A tryptophan near the C-terminus marks the binding site on the target, the bacterial UPF0235 protein Thena_0803. All structures and binding effects described here are computed, and none is measured.

Target sequence: MDYKIELKVTPNAKKESIEIKDGKIYCKVSAPPEDGKANRRVIELISEFFDCKRKDVEIFSGEKSKNKILLIKSENIFKKIKGWEQ

Starting nanobody sequence: QVQLVESGGGSVQAGGSLRLSCAASGSIDSFSFMAWFRQAPGKGREGVAVILGNGLYADAVKGRFTISQDNAKNTLYLQMNSLKPEDTAMYYCAALRASLDVGGGPRPHNEAYWGQGTQVTVSS

Here is the predicted structure of the unmutated complex.
């Protein structure tokens, strides 16, 4: 787990999405914030976005906050950028 | 349309330094990722450094290269110190906007831009 990224989570969203801007990930999930439901859905979406395994993505801090720190392996970031060669 | 233009490449002896610049035709604040890649003759293009808040580096350049940006002036930099012959390559600037809209399908919505490259040659 090589890289820390700021993460903002919006639970109970009508539409799920990921957007990255200004060095921060904005993740909207339909799941409610209770009982770790939003966090589990966030990990699912992030792993789908980076095309990696869920074990390669971890909420490092802020588990009970909308403002979190995400850990991700750096090779998944390079892979994502390289996969956009067109 | 966004255009990326690299500059600052050249020939240098091992141990030397170069500073690469990448000028964007639009605001670089709007990109999800900005990065430097490189490609040596007969090899695939490989990641060198990416900026996403902080700098992230390939193992081969860690401690020697520094990525930075000037958001107000739409410029990405790569400071390359302690250069080795193995760093000889064409260096490319890349910029991406990336998102995922689940309701419209699981695929990311991506816009990717690449420069034409600047040559770095390091002699022993």
């Amino acid at each position: 787990m090589d890289y820390k990224i700021e993460l903002k989570v919006t639970p109970n969203a009508k539409k799920e999405s990921i957007e990255i801007k200004d060095g921060k990930i904005y993740c909207k999930v339909s799941a409610p914030p209770e009982d770790g439901k939003a966090n589990r859905r966030v990990i699912e979406l992030i792993s789908e976005f980076f095309d990696c395994k869920r074990k390669d993505v971890e909420i490092f801090s802020g588990e009970k906050s909308k403002n979190k720190i995400l850990l991700i392996k750096s090779e998944n970031i390079f892979k994502k950028i390289k996969g956009w060669e067109q | 349309q966004v255009q990326l233009v690299e500059s600052g490449g050249g020939s240098v002896q091992a141990g030397g330094s170069l500073r690469l610049s990448c000028a964007a035709s639009g605001s670089i604040d709007s990109f999800s990722f900005m990065a430097w890649f490189r490609q040596a003759p007969g090899k695939g293009r490989e990641g060198v450094a990416v900026i996403l808040g902080n700098g992230l580096y390939a193992d081969a350049v860690k401690g020697r290269f520094t990525i930075s940006q000037d958001n107000a002036k739409n410029t990405l930099y790569l400071q390359m110190n302690s250069l080795k012959p193995e760093d000889t390559a064409m260096y490319y600037c890349a910029a991406l906007r990336a998102s995922l809209d689940v309701g419209g399908g699981p695929r990311p919505h991506n816009e990717a831009y690449w420069g034409q490259g600047t040559q770095v040659t390091v002699s022993s």

Numbering is sequential along each chain and follows no antibody scheme. The tryptophan, target Trp84, initially meets binder Phe33, Leu96, Ala98, Asn110 and Ala112. Target Phe49 and Ile81 add hydrophobic helical surface, while the binder's CDR3 backbone pairs with target Glu16 and Ile18. Each round modifies the template, meaning the best design so far.

## Round 1

Asp29Ser with Ser99Thr leaves predicted affinity about the same, and neither is kept. Binder residue 29 only grazes target Asp22 in either form. Thr99 rests against target Glu19, where serine made light contact, without evident benefit.

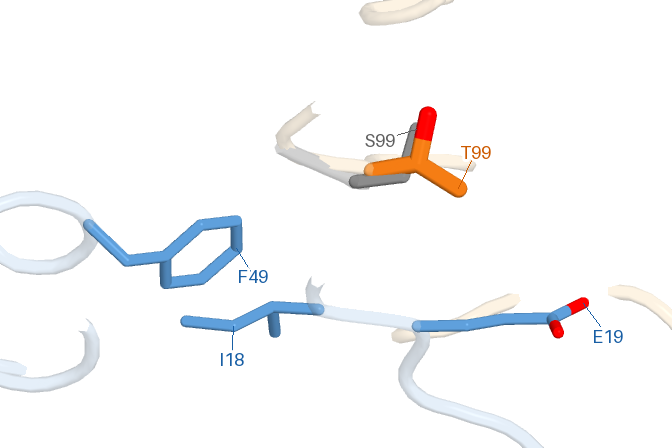
Ser99Thr is shown with the old side chain in gray, the new one in orange, and target Ile18, Glu19 and Phe49 in blue. Throughout, dashed lines are the polar contacts of just the one model drawn; some don't hold up in repeat predictions, and the text doesn't count them.

## Round 2

Ala35Leu with Ala98Thr gives a poorer predicted binder. In the template, Ala35 lies just within reach of target Ile81, and Ala98 sits against target Phe49 and Trp84. The variant cannot be placed reliably, and neither replacement can be singled out.

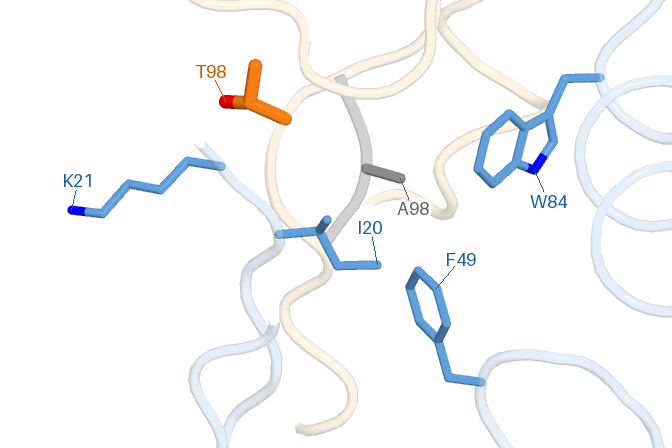
Ala98Thr is overlaid on the earlier pose, beside target Ile20, Lys21, Phe49 and Trp84.

## Round 3

With Ser32Pro and Leu100Phe, predicted affinity decreases. Binder Ser32 and Leu100 hydrogen-bond to the target backbone at Ile20 and Ile18, respectively. Proline cannot donate a hydrogen bond, which may contribute, but the variant's binding geometry is uncertain.

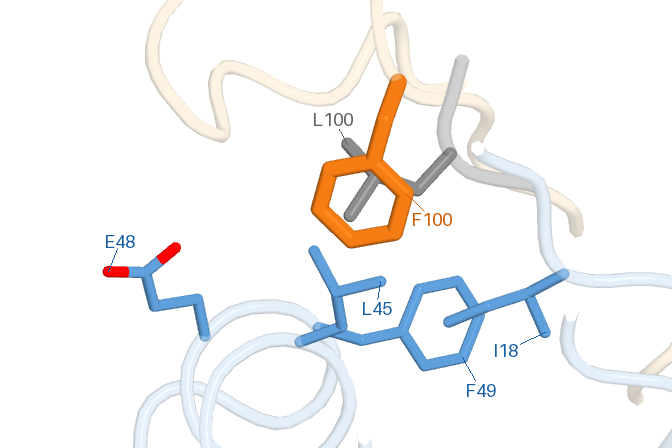
Leu100Phe appears with target Ile18, Leu45, Glu48 and Phe49.

## Round 4

Asn110Ile is predicted to destabilize the complex. Binder Asn110 lies against target Trp84. A branched, nonpolar side chain may suit this spot poorly, though no dependable pose emerges to show why.

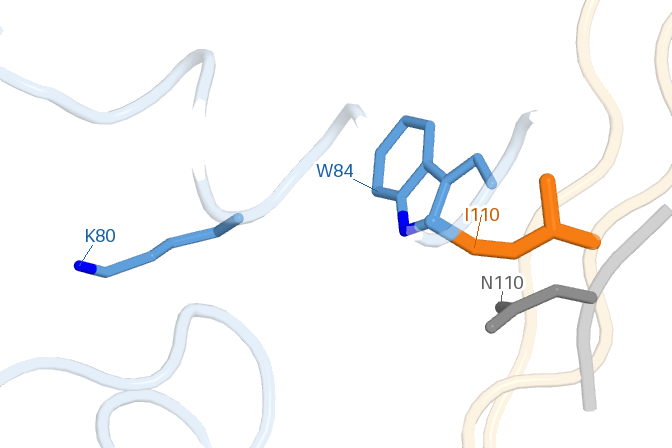
Asn110Ile is drawn beside target Lys80 and Trp84.

## Round 5

The Leu52Tyr variant is expected to be a weaker binder. Binder Leu52 fits among target Tyr3, Ile5 and Gly23, with a backbone hydrogen bond to Tyr3. The larger, more polar ring may not fit there, but its placement is unresolved.

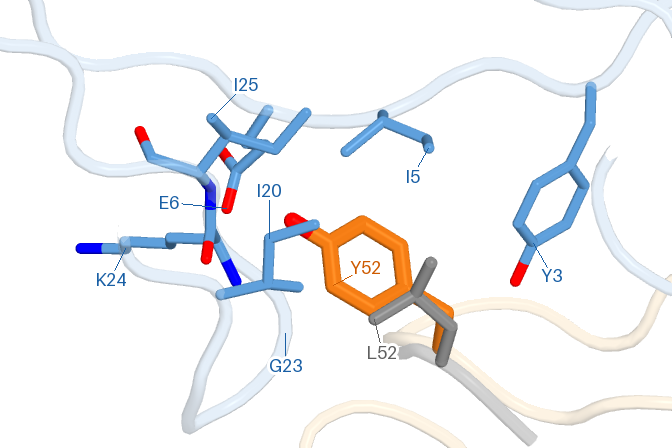
Leu52Tyr is shown among target residues including Tyr3, Ile5, Ile20 and Gly23.

## Round 6

Ser99Tyr with Gly104Gln makes little difference to predicted affinity, so the starting design remains the template. Like serine, binder Tyr99 only brushes target Ile18 and Phe49, and residue 104 has no lasting contact in either form. Binder Trp114 loses its packing against target Glu85.

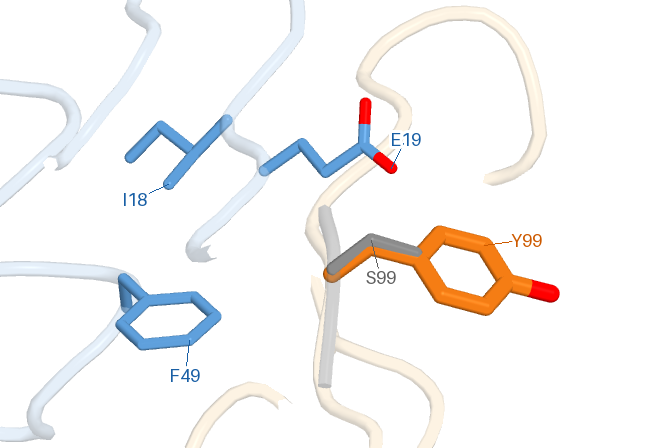
Ser99Tyr appears beside target Ile18, Glu19 and Phe49.

## Round 7

Asn54Arg with Leu96Phe gives a better predicted binder, which becomes the template. Binder residue 54 trades a backbone hydrogen bond to target Tyr3 for packing along target Lys4 and Glu6 and a salt bridge with Glu6. Phe96 contacts target Ile81, whereas leucine also reached Trp84.

The pose shifts, and binder Ser32 gains backbone hydrogen bonds with target Asp22 and Gly23. The new charge pair plausibly helps, but this round does not separate the replacements.

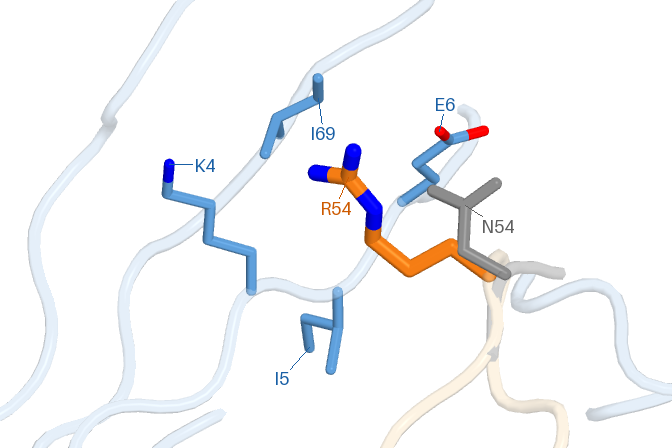
Asn54Arg is shown near target Lys4, Ile5, Glu6 and Ile69, with the old binder overlaid on the new pose.

## Round 8

Gly53Asn decreases predicted affinity. The asparagine keeps glycine's backbone hydrogen bond with target Gly23 and adds contact with target Glu6, while binder Trp114 loses a hydrogen bond to target Glu85. Glycine's flexibility may be worth more than the added contact.

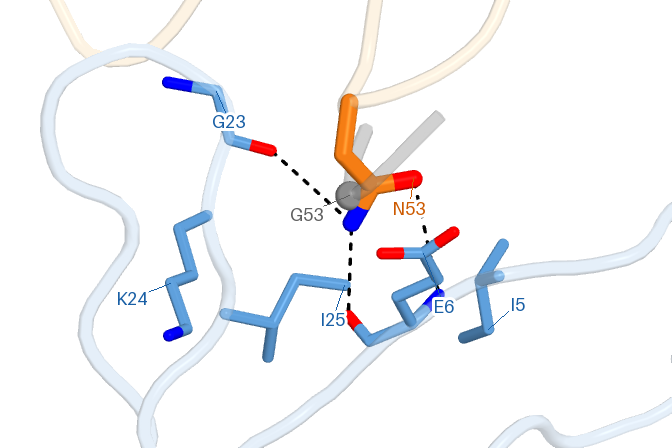
Gly53Asn is drawn with target Ile5, Glu6, Gly23, Lys24 and Ile25.

## Round 9

Ala98Pro yields a poorer predicted binder. Contact with target Phe49 and Trp84 persists, but binder Leu100 and Val102 lose their backbone hydrogen bonds with target Ile18 and Glu16. Proline's rigid ring may pull CDR3 away from that strand.

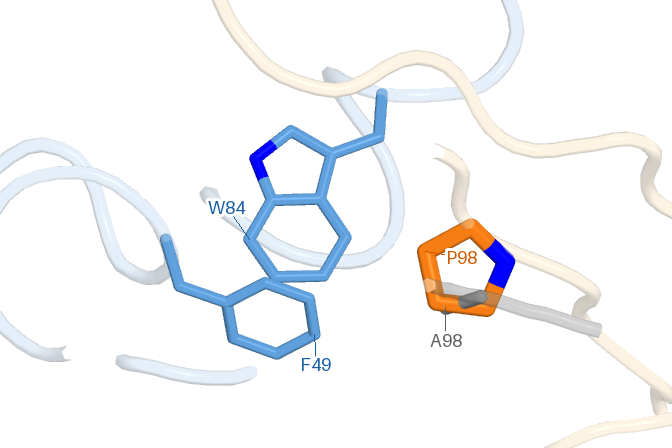
Ala98Pro appears with target Phe49 and Trp84.

## Round 10

Leu56Ala is predicted to destabilize the complex. Both side chains touch target Tyr3, though alanine probably covers less of its ring. Elsewhere, binder Leu52 gains contact with target Ile5, and binder Leu100 loses contact with target Glu48.

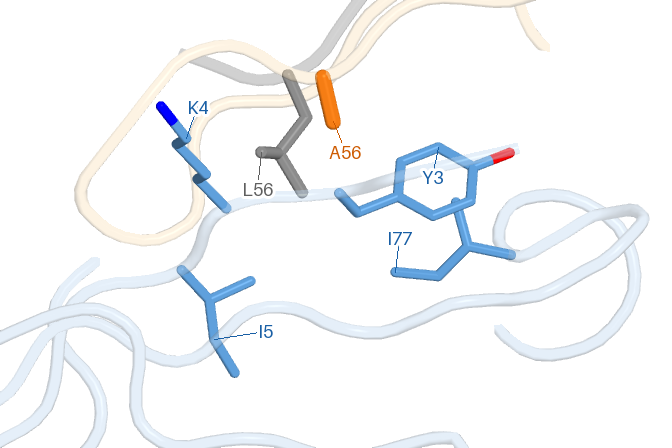
Leu56Ala is shown beside target Tyr3, Lys4, Ile5 and Ile77.

## Round 11

With Arg54Glu and Tyr57Trp, predicted affinity decreases sharply. In the template, Arg54 pairs with target Glu6, while Tyr57 only skims target Tyr3 and Phe78. Glutamate would turn that attraction into repulsion, a plausible cause, although the pose is unreliable and the tryptophan may also contribute.

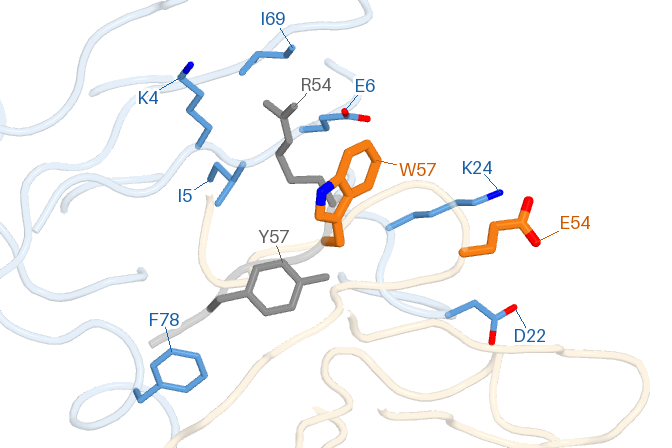
Arg54Glu and Tyr57Trp are overlaid on the earlier pose, with target residues including Lys4, Glu6 and Phe78.

## Round 12

Asn110Ser increases predicted affinity and is carried forward. Serine keeps the contact with target Trp84 and adds a hydrogen bond to its backbone, although binder Asp101 now approaches the like-charged target Glu19. Together with the isoleucine result, this suggests that a small polar side chain suits the position.

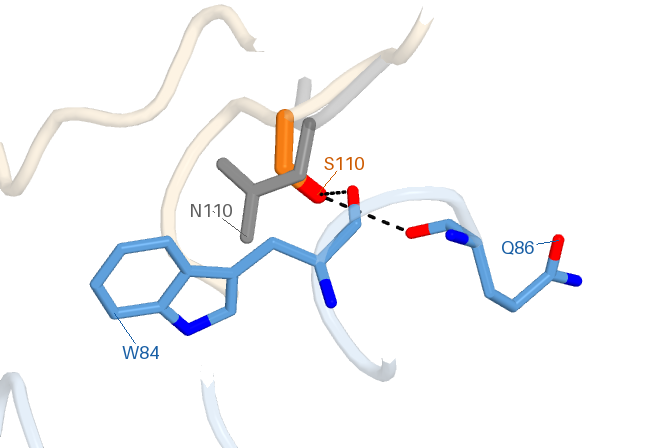
Asn110Ser is drawn next to target Trp84 and Gln86.

## Round 13

Asp59Asn leaves predicted affinity essentially unchanged and is not retained. Either side chain lies against target Met1, so the charge appears unimportant. Contacts of binder Val50 with target Ile81 and binder Gln69 with target Asp22 lapse without apparent cost.

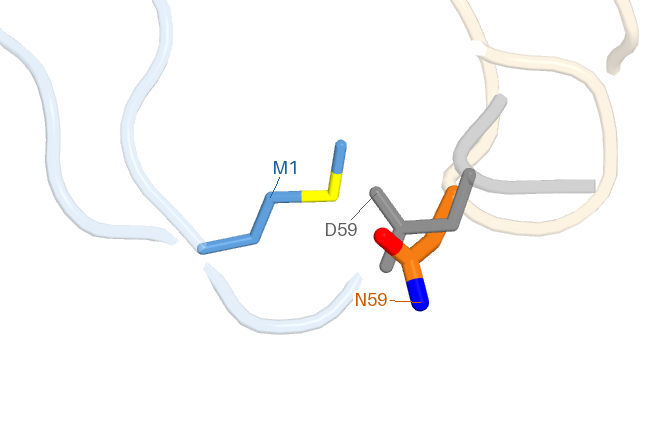
Asp59Asn appears beside target Met1.

## Round 14

The Ala98Arg variant is expected to be a much stronger binder and becomes the template. Arginine preserves the packing against target Phe49 and Trp84, adding a hydrogen bond to the Phe49 backbone and a salt bridge with target Asp51. Its long aliphatic stem seems to suit the aromatic surface while its charged tip reaches polar partners. Binder Leu52 also gains contact with target Trp84, and binder Gly53 forms a backbone hydrogen bond with target Glu6.

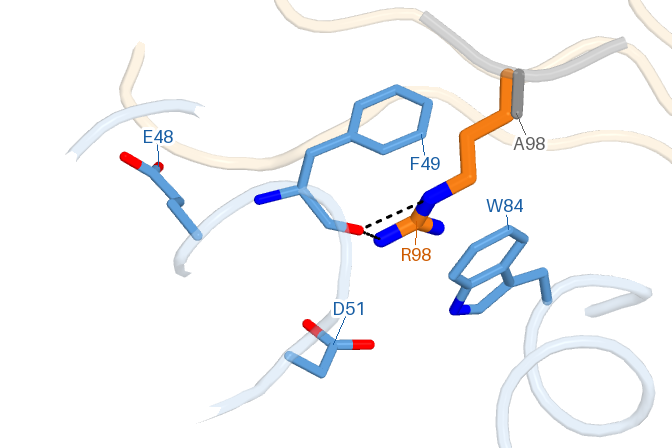
Ala98Arg is shown with target Glu48, Phe49, Asp51 and Trp84.

## Round 15

Phe96Leu, restoring the starting residue, gives a far poorer predicted binder. In the template, Phe96 now spans target Ile81, Trp84 and Glu85, whereas leucine meets Gly83 and Trp84. The pose shifts, and binder Ser32 loses its hydrogen bonds to target Ile20, Asp22 and Gly23. The ring thus appears to hold an orientation that supports distant contacts.

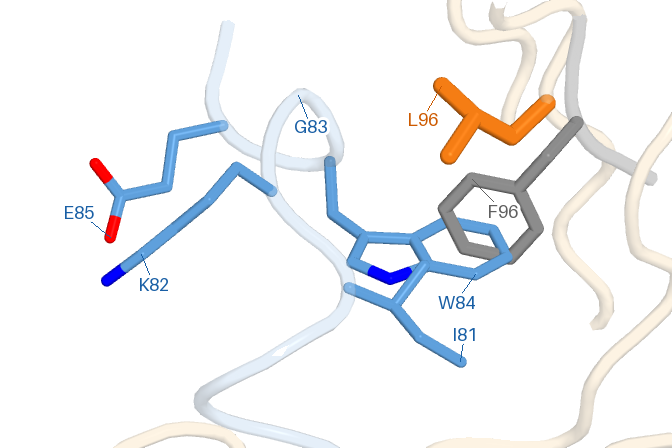
Phe96Leu is drawn against target residues Ile81 through Glu85.

## Round 16

Leu52Val with Ala58Leu is predicted to destabilize the complex greatly. Binder Leu52 contacts target Ile20, Ile25, Phe50, Ile81 and Trp84, of which valine retains only Phe50. Binder residue 58 exchanges a glancing contact with target Phe78 for packing against Tyr3, and binder Ser32 again loses its hydrogen bonds. An underfilled hydrophobic pocket is a likely cause, though the replacements are not tested separately.

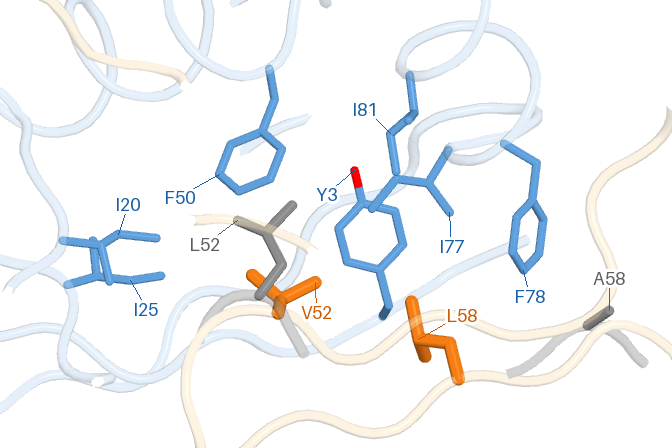
Leu52Val and Ala58Leu appear among target residues including Tyr3, Ile25, Phe50 and Ile81.

## Round 17

Arg54Tyr decreases predicted affinity. Tyrosine spreads over target Lys4, Ile5, Glu6 and Ile69 but gives up the Glu6 salt bridge, and binder Leu52 loses contact with target Ile25, Ile81 and Trp84. Broader packing apparently does not compensate for these losses.

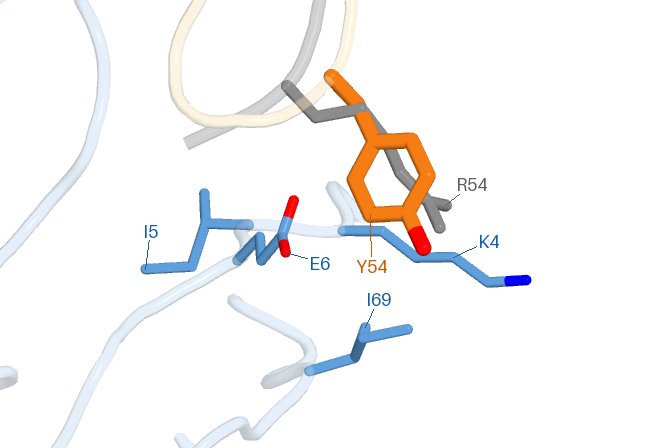
Arg54Tyr is shown with target Lys4, Ile5, Glu6 and Ile69.

## Final design and target preferences

The best design is the round 14 template, a far better predicted binder than the start, with a confidently modelled interface. It carries Asn54Arg, Leu96Phe, Ala98Arg and Asn110Ser.

Final sequence: QVQLVESGGGSVQAGGSLRLSCAASGSIDSFSFMAWFRQAPGKGREGVAVILGRGLYADAVKGRFTISQDNAKNTLYLQMNSLKPEDTAMYYCAAFRRSLDVGGGPRPHSEAYWGQGTQVTVSS

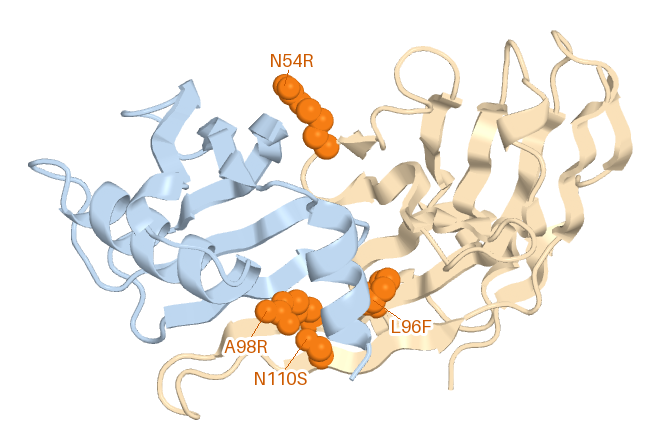
The final complex shows the target in pale blue and the binder in pale orange, with side chains that differ from the start as orange spheres.

The predictions favor a hydrophobic center flanked by charge pairs. Binder Phe33, an aromatic ring at 96 and leucine at 52 cover the surface around target Ile81 and Trp84. Arginines at binder positions 54 and 98 pair with target Glu6 and Asp51. A small polar residue is favored at binder position 110, although its hydrogen bond is absent from the final model. Binder Ser32, Gly53, Leu100 and Val102 secure the target's backbone, while the replacements tried at binder positions 29, 59, 99 and 104 matter little.

On the binder, the predictions argue against proline at 98, asparagine at 53, tyrosine at 52 or 54, isoleucine at 110, and smaller side chains at 56 or 96. Proline at 32, valine at 52 and glutamate at 54 also look unfavorable, though that evidence comes only from paired replacements.